The target was the ArnR1-like winged helix-turn-helix domain-containing protein from Thermoplasmata.

Target sequence: MEEGFIISNKIRKAVFIEIASGEKSLSRMIKKHHLIEQAAKNAIEELKEHGLIEEKEDGYVLTELGKKIYGKLKGSETL

Starting nanobody, numbered sequentially rather than by an antibody scheme: EVQLVESGGGLVQPGRSLTLSCAASGFSIEFDNSVWYRQAPGKQRELVAAILLDFTKYADSVKGRFTISRDNAKNSIYLQMNSLRPEDTALYYCAIKDTGGYDHSPSPSKIYWGQGTQVTVSS

This is the structural model for those sequences.
Amino acid sequence: MEEGFIISNKIRKAVFIEIASGEKSLSRMIKKHHLIEQAAKNAIEELKEHGLIEEKEDGYVLTELGKKIYGKLKGSETL
Amino acid sequence: EVQLVESGGGLVQPGRSLTLSCAASGFSIEFDNSVWYRQAPGKQRELVAAILLDFTKYADSVKGRFTISRDNAKNSIYLQMNSLRPEDTALYYCAIKDTGGYDHSPSPSKIYWGQGTQVTVSS
Repeated sequence: MEEGFIISNKIRKAVFIEIASGEKSLSRMIKKHHLIEQAAKNAIEELKEHGLIEEKEDGYVLTELGKKIYGKLKGSETL
Repeated sequence: EVQLVESGGGLVQPGRSLTLSCAASGFSIEFDNSVWYRQAPGKQRELVAAILLDFTKYADSVKGRFTISRDNAKNSIYLQMNSLRPEDTALYYCAIKDTGGYDHSPSPSKIYWGQGTQVTVSS
């Protein structure tokens, strides 16, 4: 399940929630949470591969699937 | 050793405010879901508020009156309770849902529980 995929890794979880909250810039996410750059890049690639986020000209946004999954996370005891 | 320590409870009159604190030690809470629960005598435990990064969630009965927040530097979560009512009387306790690891390796999920702090709202 995509919910489990998101929460099973702390960096993937953080990056997904930041993008869901409107943060488009990976460099700002890295600075804000003191992330290791390669771990943040890996999280981005995994989220893209699972169809949860997509890259636009001005940064990352949730896909329609990503928005659906975020809604489920907000409504469940998983979050 | 992981510990969660709640504080800030007490006896207050209706309409007053309290701030609850939950200080975590033994692990970082930054990327974990932090939750305030409450349980009144004879009732089931209910979620009051939860926070994970910028995401927050509240029970309908407390929306607009309670605010959850987190201070990563102090490794603590807080519950600001305004406009308290007698029905808010309960044992309040925090929980941290420690899920996932920092790498690709599996990591066990675990929930840590505090011992609780009593809030009593009465004339």

All structures and binding effects described here came from a structure prediction model, and none was measured in a laboratory.

## Variant 1

The starting nanobody served as the first template. The edit p.Asn33Tyr replaced a CDR1 asparagine that lay against target Leu79 and hydrogen-bonded to its backbone. Predicted binding was essentially unchanged, and the template was kept. Tyrosine bonded to the backbone of target Leu73 instead, perhaps an even trade.

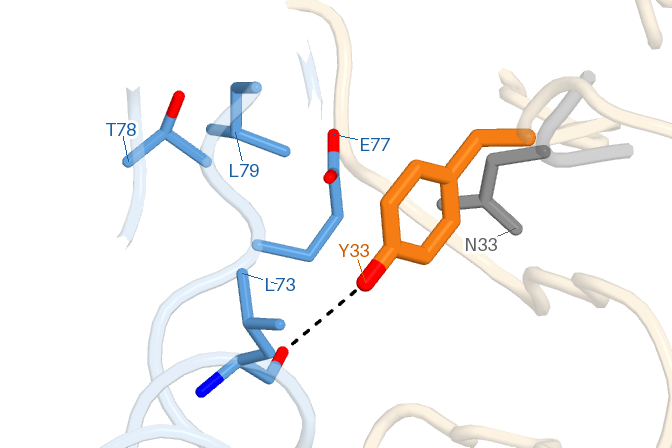
The edit p.Asn33Tyr, with the old side chain in gray, the new in orange, and target Leu73, Glu77, Thr78 and Leu79 in blue. Each close-up shows one of several predicted models, with close polar atoms joined by dashes; a bond that most other predictions lack is treated as absent in the text.

## Variant 2

This variant combined p.Phe31Ser and p.Asn33Ala in CDR1 with p.Asp54Lys in CDR2. Phe31 had touched target Lys10, Ala14, His33 and Leu35, Asn33 had met target Leu79, and Asp54 had formed a salt bridge with target Lys32. The set was predicted to diminish binding and was dropped. No reliable complex emerged, so lost packing and charge repulsion were only possible explanations.

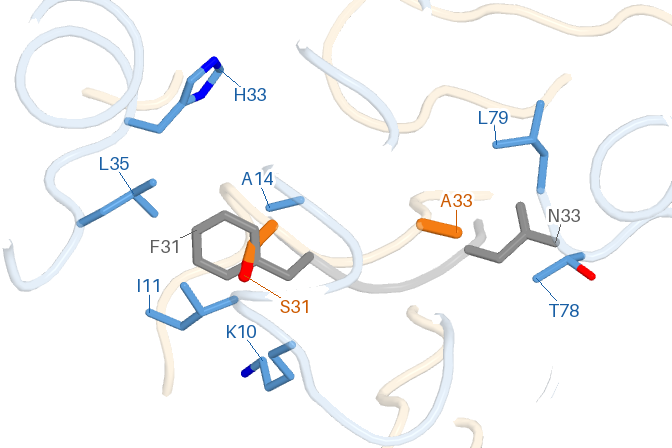
The edits p.Phe31Ser and p.Asn33Ala with target Lys10, Ala14, His33, Leu35 and Leu79.

## Variant 3

In CDR3, p.Thr99Trp replaced a threonine that hydrogen-bonded to target Lys13 through its side chain, and to target Lys10 and Lys13 through its backbone. Predicted binding diminished, leaving the template in place. The nanobody's position became uncertain; the bulky indole may not have fitted this site.

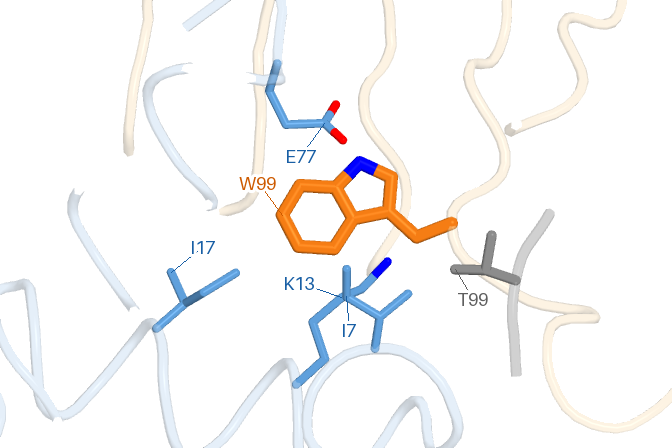
The edit p.Thr99Trp with target Ile7, Lys13, Ile17 and Glu77.

## Variant 4

The CDR2 edits p.Leu52Ser and p.Leu53Gln accompanied p.Asp98Tyr in CDR3. The leucines had covered target Lys13, Ala14, Ile17 and Leu79, while Asp98 had paired with target Lys10. Together the edits were predicted to diminish binding, and none was kept. The model found no convincing arrangement, plausibly because nonpolar packing and a salt bridge were removed at once.

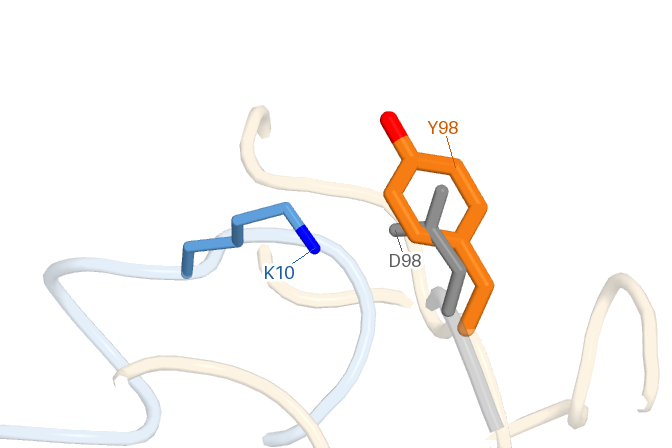
The edit p.Asp98Tyr, overlaid on the template's pose, with target Lys10.

## Variant 5

Alone, p.Leu52Ile reshaped the CDR2 side chain resting on target Lys13 and Leu79. It was predicted to diminish binding and was discarded. No dependable contacts were available to explain this, although isoleucine branches closer to the backbone and may have crowded the loop.

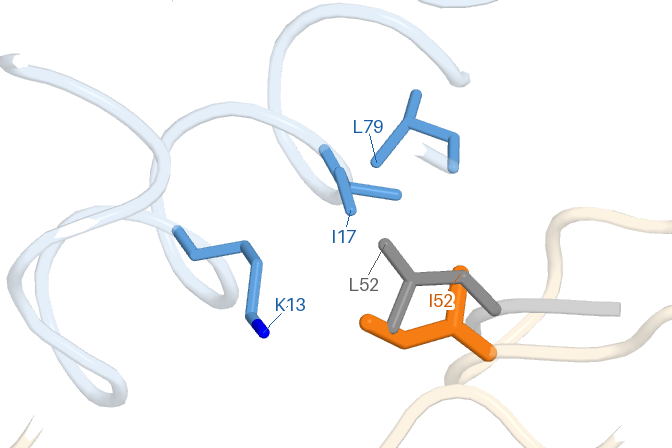
The edit p.Leu52Ile with target Lys13, Ile17 and Leu79.

## Variant 6

The edit p.Asn33Thr changed the CDR1 asparagine that touched and hydrogen-bonded to target Leu79. It was predicted to boost binding greatly, and this variant became the template. Threonine kept the packing without the hydrogen bond, while the backbone of binder Gly100 gained a bond to target Lys10. The compact side chain may have helped neighboring CDR3 settle.

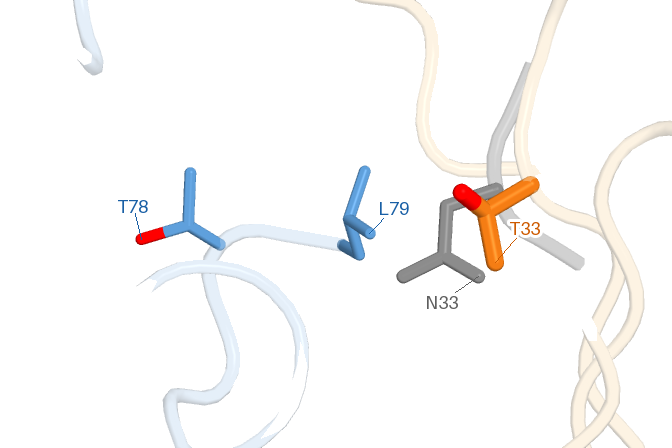
The edit p.Asn33Thr with target Thr78 and Leu79.

## Variant 7

In CDR3, p.Lys97Gln replaced a lysine that hydrogen-bonded to the backbones of target Glu77 and Leu79. Predicted binding diminished sharply, so lysine stayed. Glutamine merely rested against target Thr78, probably lacking the reach and positive charge to hold the target's C-terminal tail.

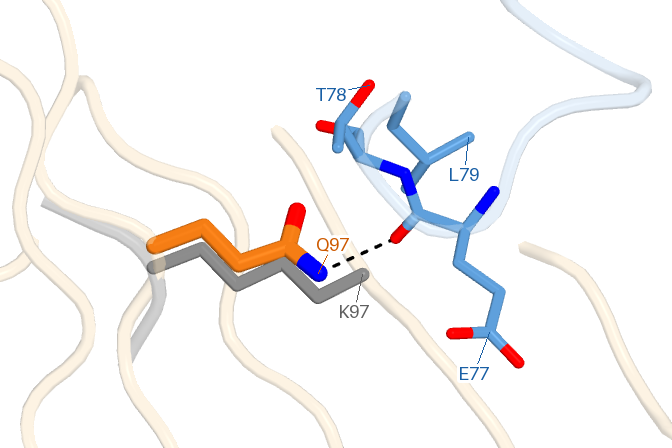
The edit p.Lys97Gln with target Glu77, Thr78 and Leu79.

## Variant 8

The edits p.Thr33Val, p.Asp54Glu and p.Gly100Asn spanned all three CDRs. Thr33 had touched target Leu79, Asp54 had paired with target Lys32 near Glu18, and the Gly100 backbone had bonded to target Ile7 and Lys10. The combination was predicted to diminish binding greatly and was set aside. No trustworthy placement resulted. Losing the threonine hydroxyl or glycine's flexibility could have mattered, but neither was isolated.

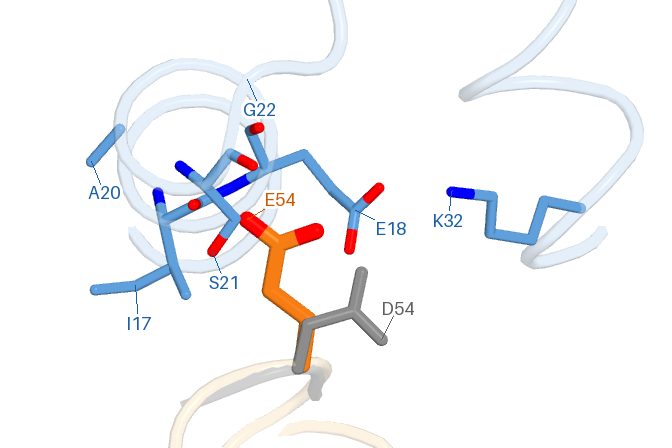
The edit p.Asp54Glu, overlaid on the template's pose, with target Glu18, Ser21 and Lys32.

## Variant 9

With p.Asp98Phe, an aromatic ring replaced the CDR3 carboxylate paired with target Lys10. The model predicted greatly diminished binding, and the template stood. The complex was poorly defined, presumably because phenylalanine could not replace the salt bridge.

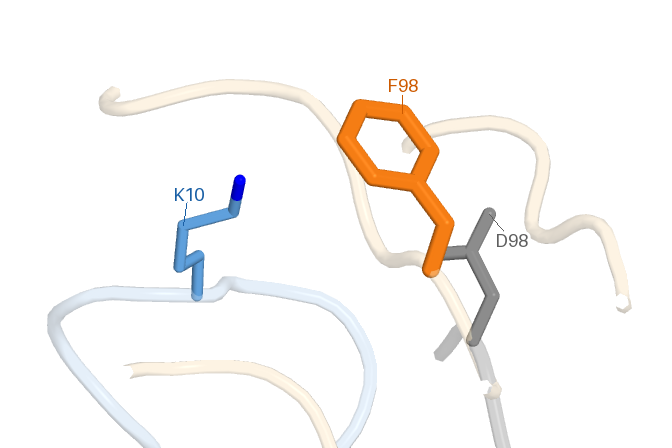
The edit p.Asp98Phe with target Lys10.

## Variant 10

The edit p.Leu53Phe enlarged a CDR2 residue lying against target Ala14, Ile17 and His33. Predicted binding held steady, and leucine was retained. Phenylalanine preserved those contacts and also reached target Lys13, suggesting that this patch accepted a larger nonpolar group without rewarding it.

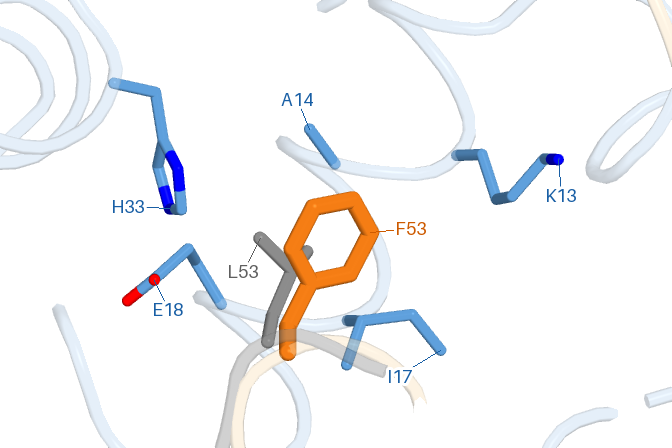
The edit p.Leu53Phe with target Lys13, Ala14, Ile17 and His33.

## Variant 11

Here p.Asp32Gln in CDR1 joined p.Gly101Asp and p.Tyr102Ala in CDR3. Asp32 had bridged target Lys10 and Lys13, Gly101 had bonded backbone to backbone with target Ser8 and Lys10, and Tyr102 had covered target Lys10 and Ile11. The trio was predicted to diminish binding severely and was dropped. The nanobody could not be placed reliably, perhaps because several partners of target Lys10 changed together.

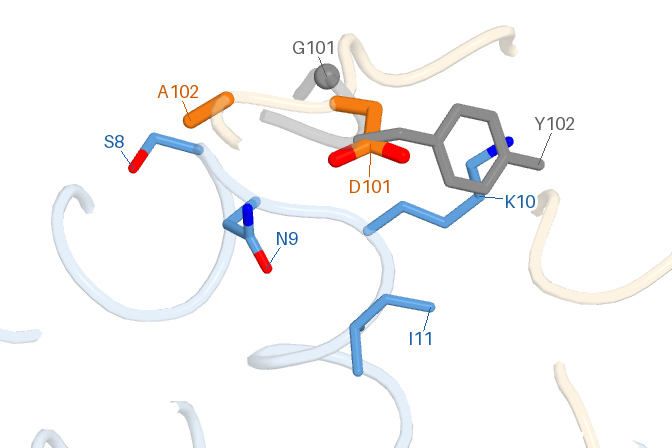
The edits p.Gly101Asp and p.Tyr102Ala with target Ser8, Asn9, Lys10 and Ile11.

## Variant 12

The edit p.Gly101Thr added a side chain where the CDR3 backbone bonded to target Ser8 and Lys10. It was predicted to boost binding and entered the template. Thr101 kept both bonds and added one from its backbone to target Asn9, while binder Leu53 gained contact with target Glu18. Being less flexible than glycine, threonine may have steadied the loop.

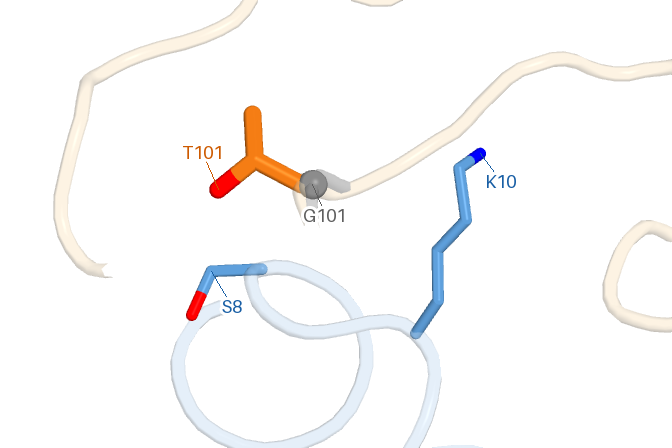
The edit p.Gly101Thr with target Ser8 and Lys10.

## Variant 13

In CDR2, p.Asp54Gln neutralized an aspartate that paired with target Lys32 but sat against the likewise negative target Glu18. Predicted binding stayed about level, so the edit was not adopted. Glutamine hydrogen-bonded to target Glu18 and touched Ser21. Relief of repulsion may have balanced the loss of the salt bridge and of some packing by binder Leu53.

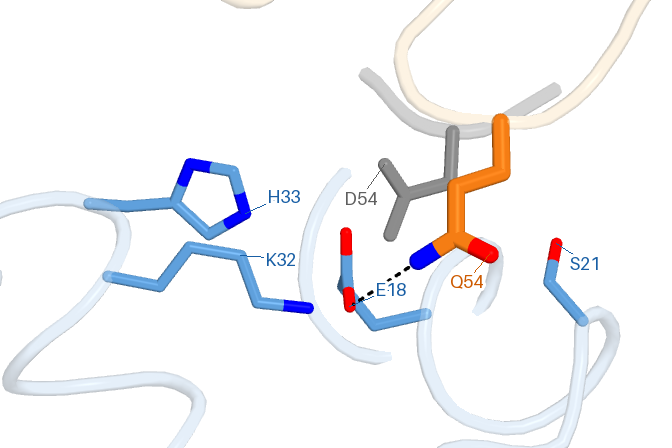
The edit p.Asp54Gln with target Glu18, Ser21 and Lys32.

## Variant 14

The edit p.Asp98Gly removed the CDR3 side chain that formed a salt bridge with target Lys10. Binding was predicted to diminish steeply, and aspartate remained. No credible complex was obtained. Since both glycine and phenylalanine fared poorly here, lost charge was a likelier cause than size.

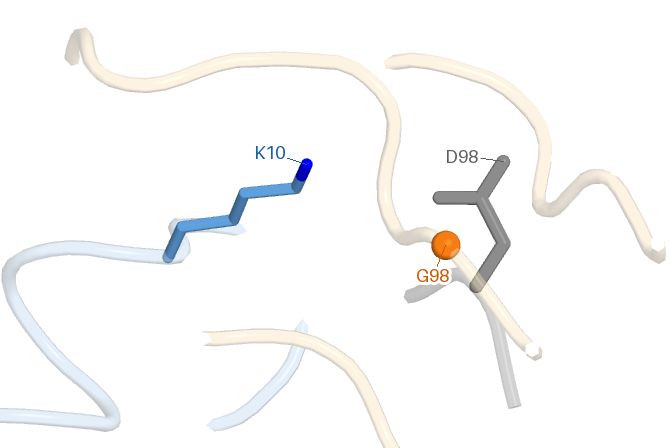
The edit p.Asp98Gly with target Lys10.

## Variant 15

This variant carried p.Phe31Gln, p.Asp54Ser and p.Ser107Ala, one in each CDR. Phe31 had touched target Ile11, Ala14 and Leu35, with its backbone bonded to target Lys13. Asp54 had contacted target Glu18 and Lys32, and Ser107 had no lasting target contact. The set was predicted to boost binding, giving a new template.

Gln31 hydrogen-bonded to the backbones of target His33 and His34, and binder Glu30 also engaged His34. Ser54 bonded to target Glu18 through both side chain and backbone, while Ala107 still lacked a steady partner. The new polar contacts and reduced repulsion may have outweighed the loss of aromatic packing and some CDR3 hydrogen bonds, but no single edit could be credited.

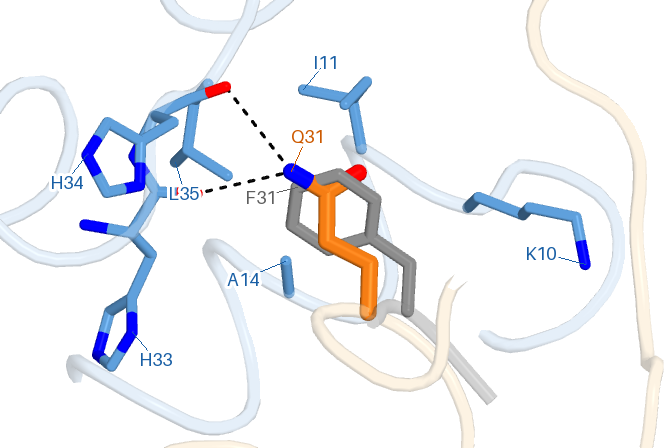
The edit p.Phe31Gln with target Ile11, Ala14, His33, His34 and Leu35.

## Variant 16

The edit p.Ser54Gln lengthened the CDR2 residue bonded to target Glu18. It was predicted to diminish binding greatly, so serine stayed. Glutamine touched target Ser21 but lost the Glu18 bonds, and binder Leu53 and Phe55 each lost some packing. Glutamine had matched aspartate in an earlier template, but serine's short hydroxyl apparently fitted better in this one.

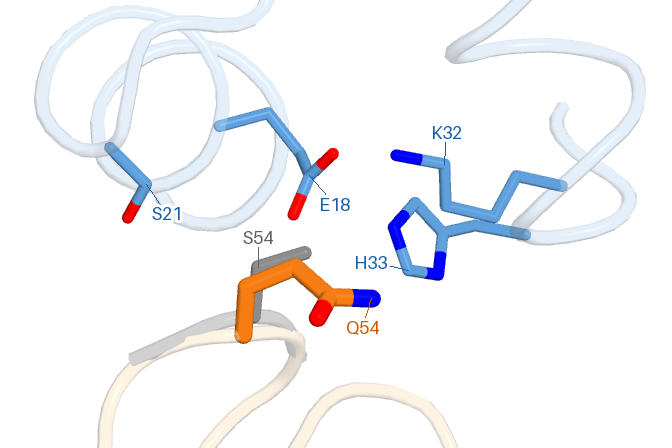
The edit p.Ser54Gln with target Glu18, Ser21 and Lys32.

## Variant 17

In CDR3, p.His104Gly removed a histidine that only grazed target Glu46. Predicted binding was much the same, and the template was kept. Glycine lightly brushed target Ser8 and Asn9, suggesting that this peripheral side chain had contributed little.

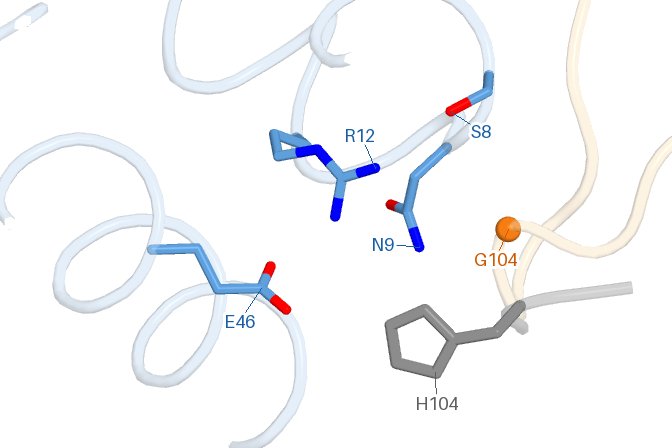
The edit p.His104Gly with target Ser8, Asn9, Arg12 and Glu46.

## What the predictions favored

Variant 15 was the best overall, with a confidently modelled interface. Relative to the start, it carried p.Phe31Gln, p.Asn33Thr, p.Asp54Ser, p.Gly101Thr and p.Ser107Ala, which together were predicted to boost binding greatly.

Final sequence: EVQLVESGGGLVQPGRSLTLSCAASGFSIEQDTSVWYRQAPGKQRELVAAILLSFTKYADSVKGRFTISRDNAKNSIYLQMNSLRPEDTALYYCAIKDTGTYDHSPAPSKIYWGQGTQVTVSS

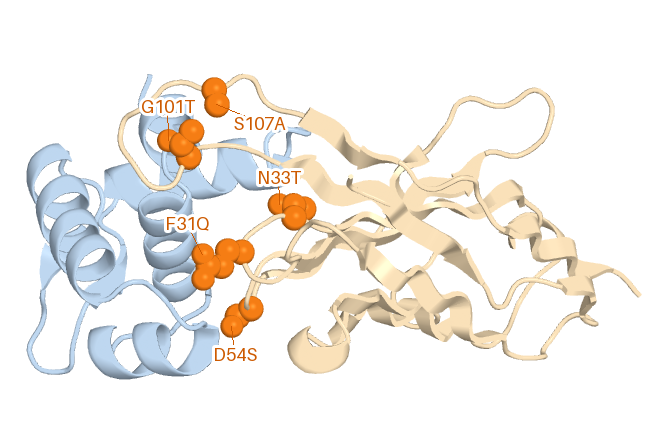
The whole final complex, with the target in pale blue, the binder in pale orange and side chains differing from the start as orange spheres.

The predictions favored acidic binder residues at 32 and 98, facing target Lys10 and Lys13, although only Asp98 was tested alone. They also favored a CDR3 backbone bonded along target Ser8 to Lys10, with threonines at 99 and 101. The target's tail was best served by a long, positive Lys97 and a compact Thr33, alongside the untested Phe55 and Lys57.

Against the target helix bearing Ala14 and Ile17, the preferred binder residues were leucine at 52 and leucine or phenylalanine at 53. A small, neutral hydrogen-bond donor at 54 suited target Glu18, in combination with a polar Gln31. The changes to avoid were removing the charge at binder position 97 or 98, placing tryptophan at 99 or isoleucine at 52, and lengthening Ser54 to glutamine.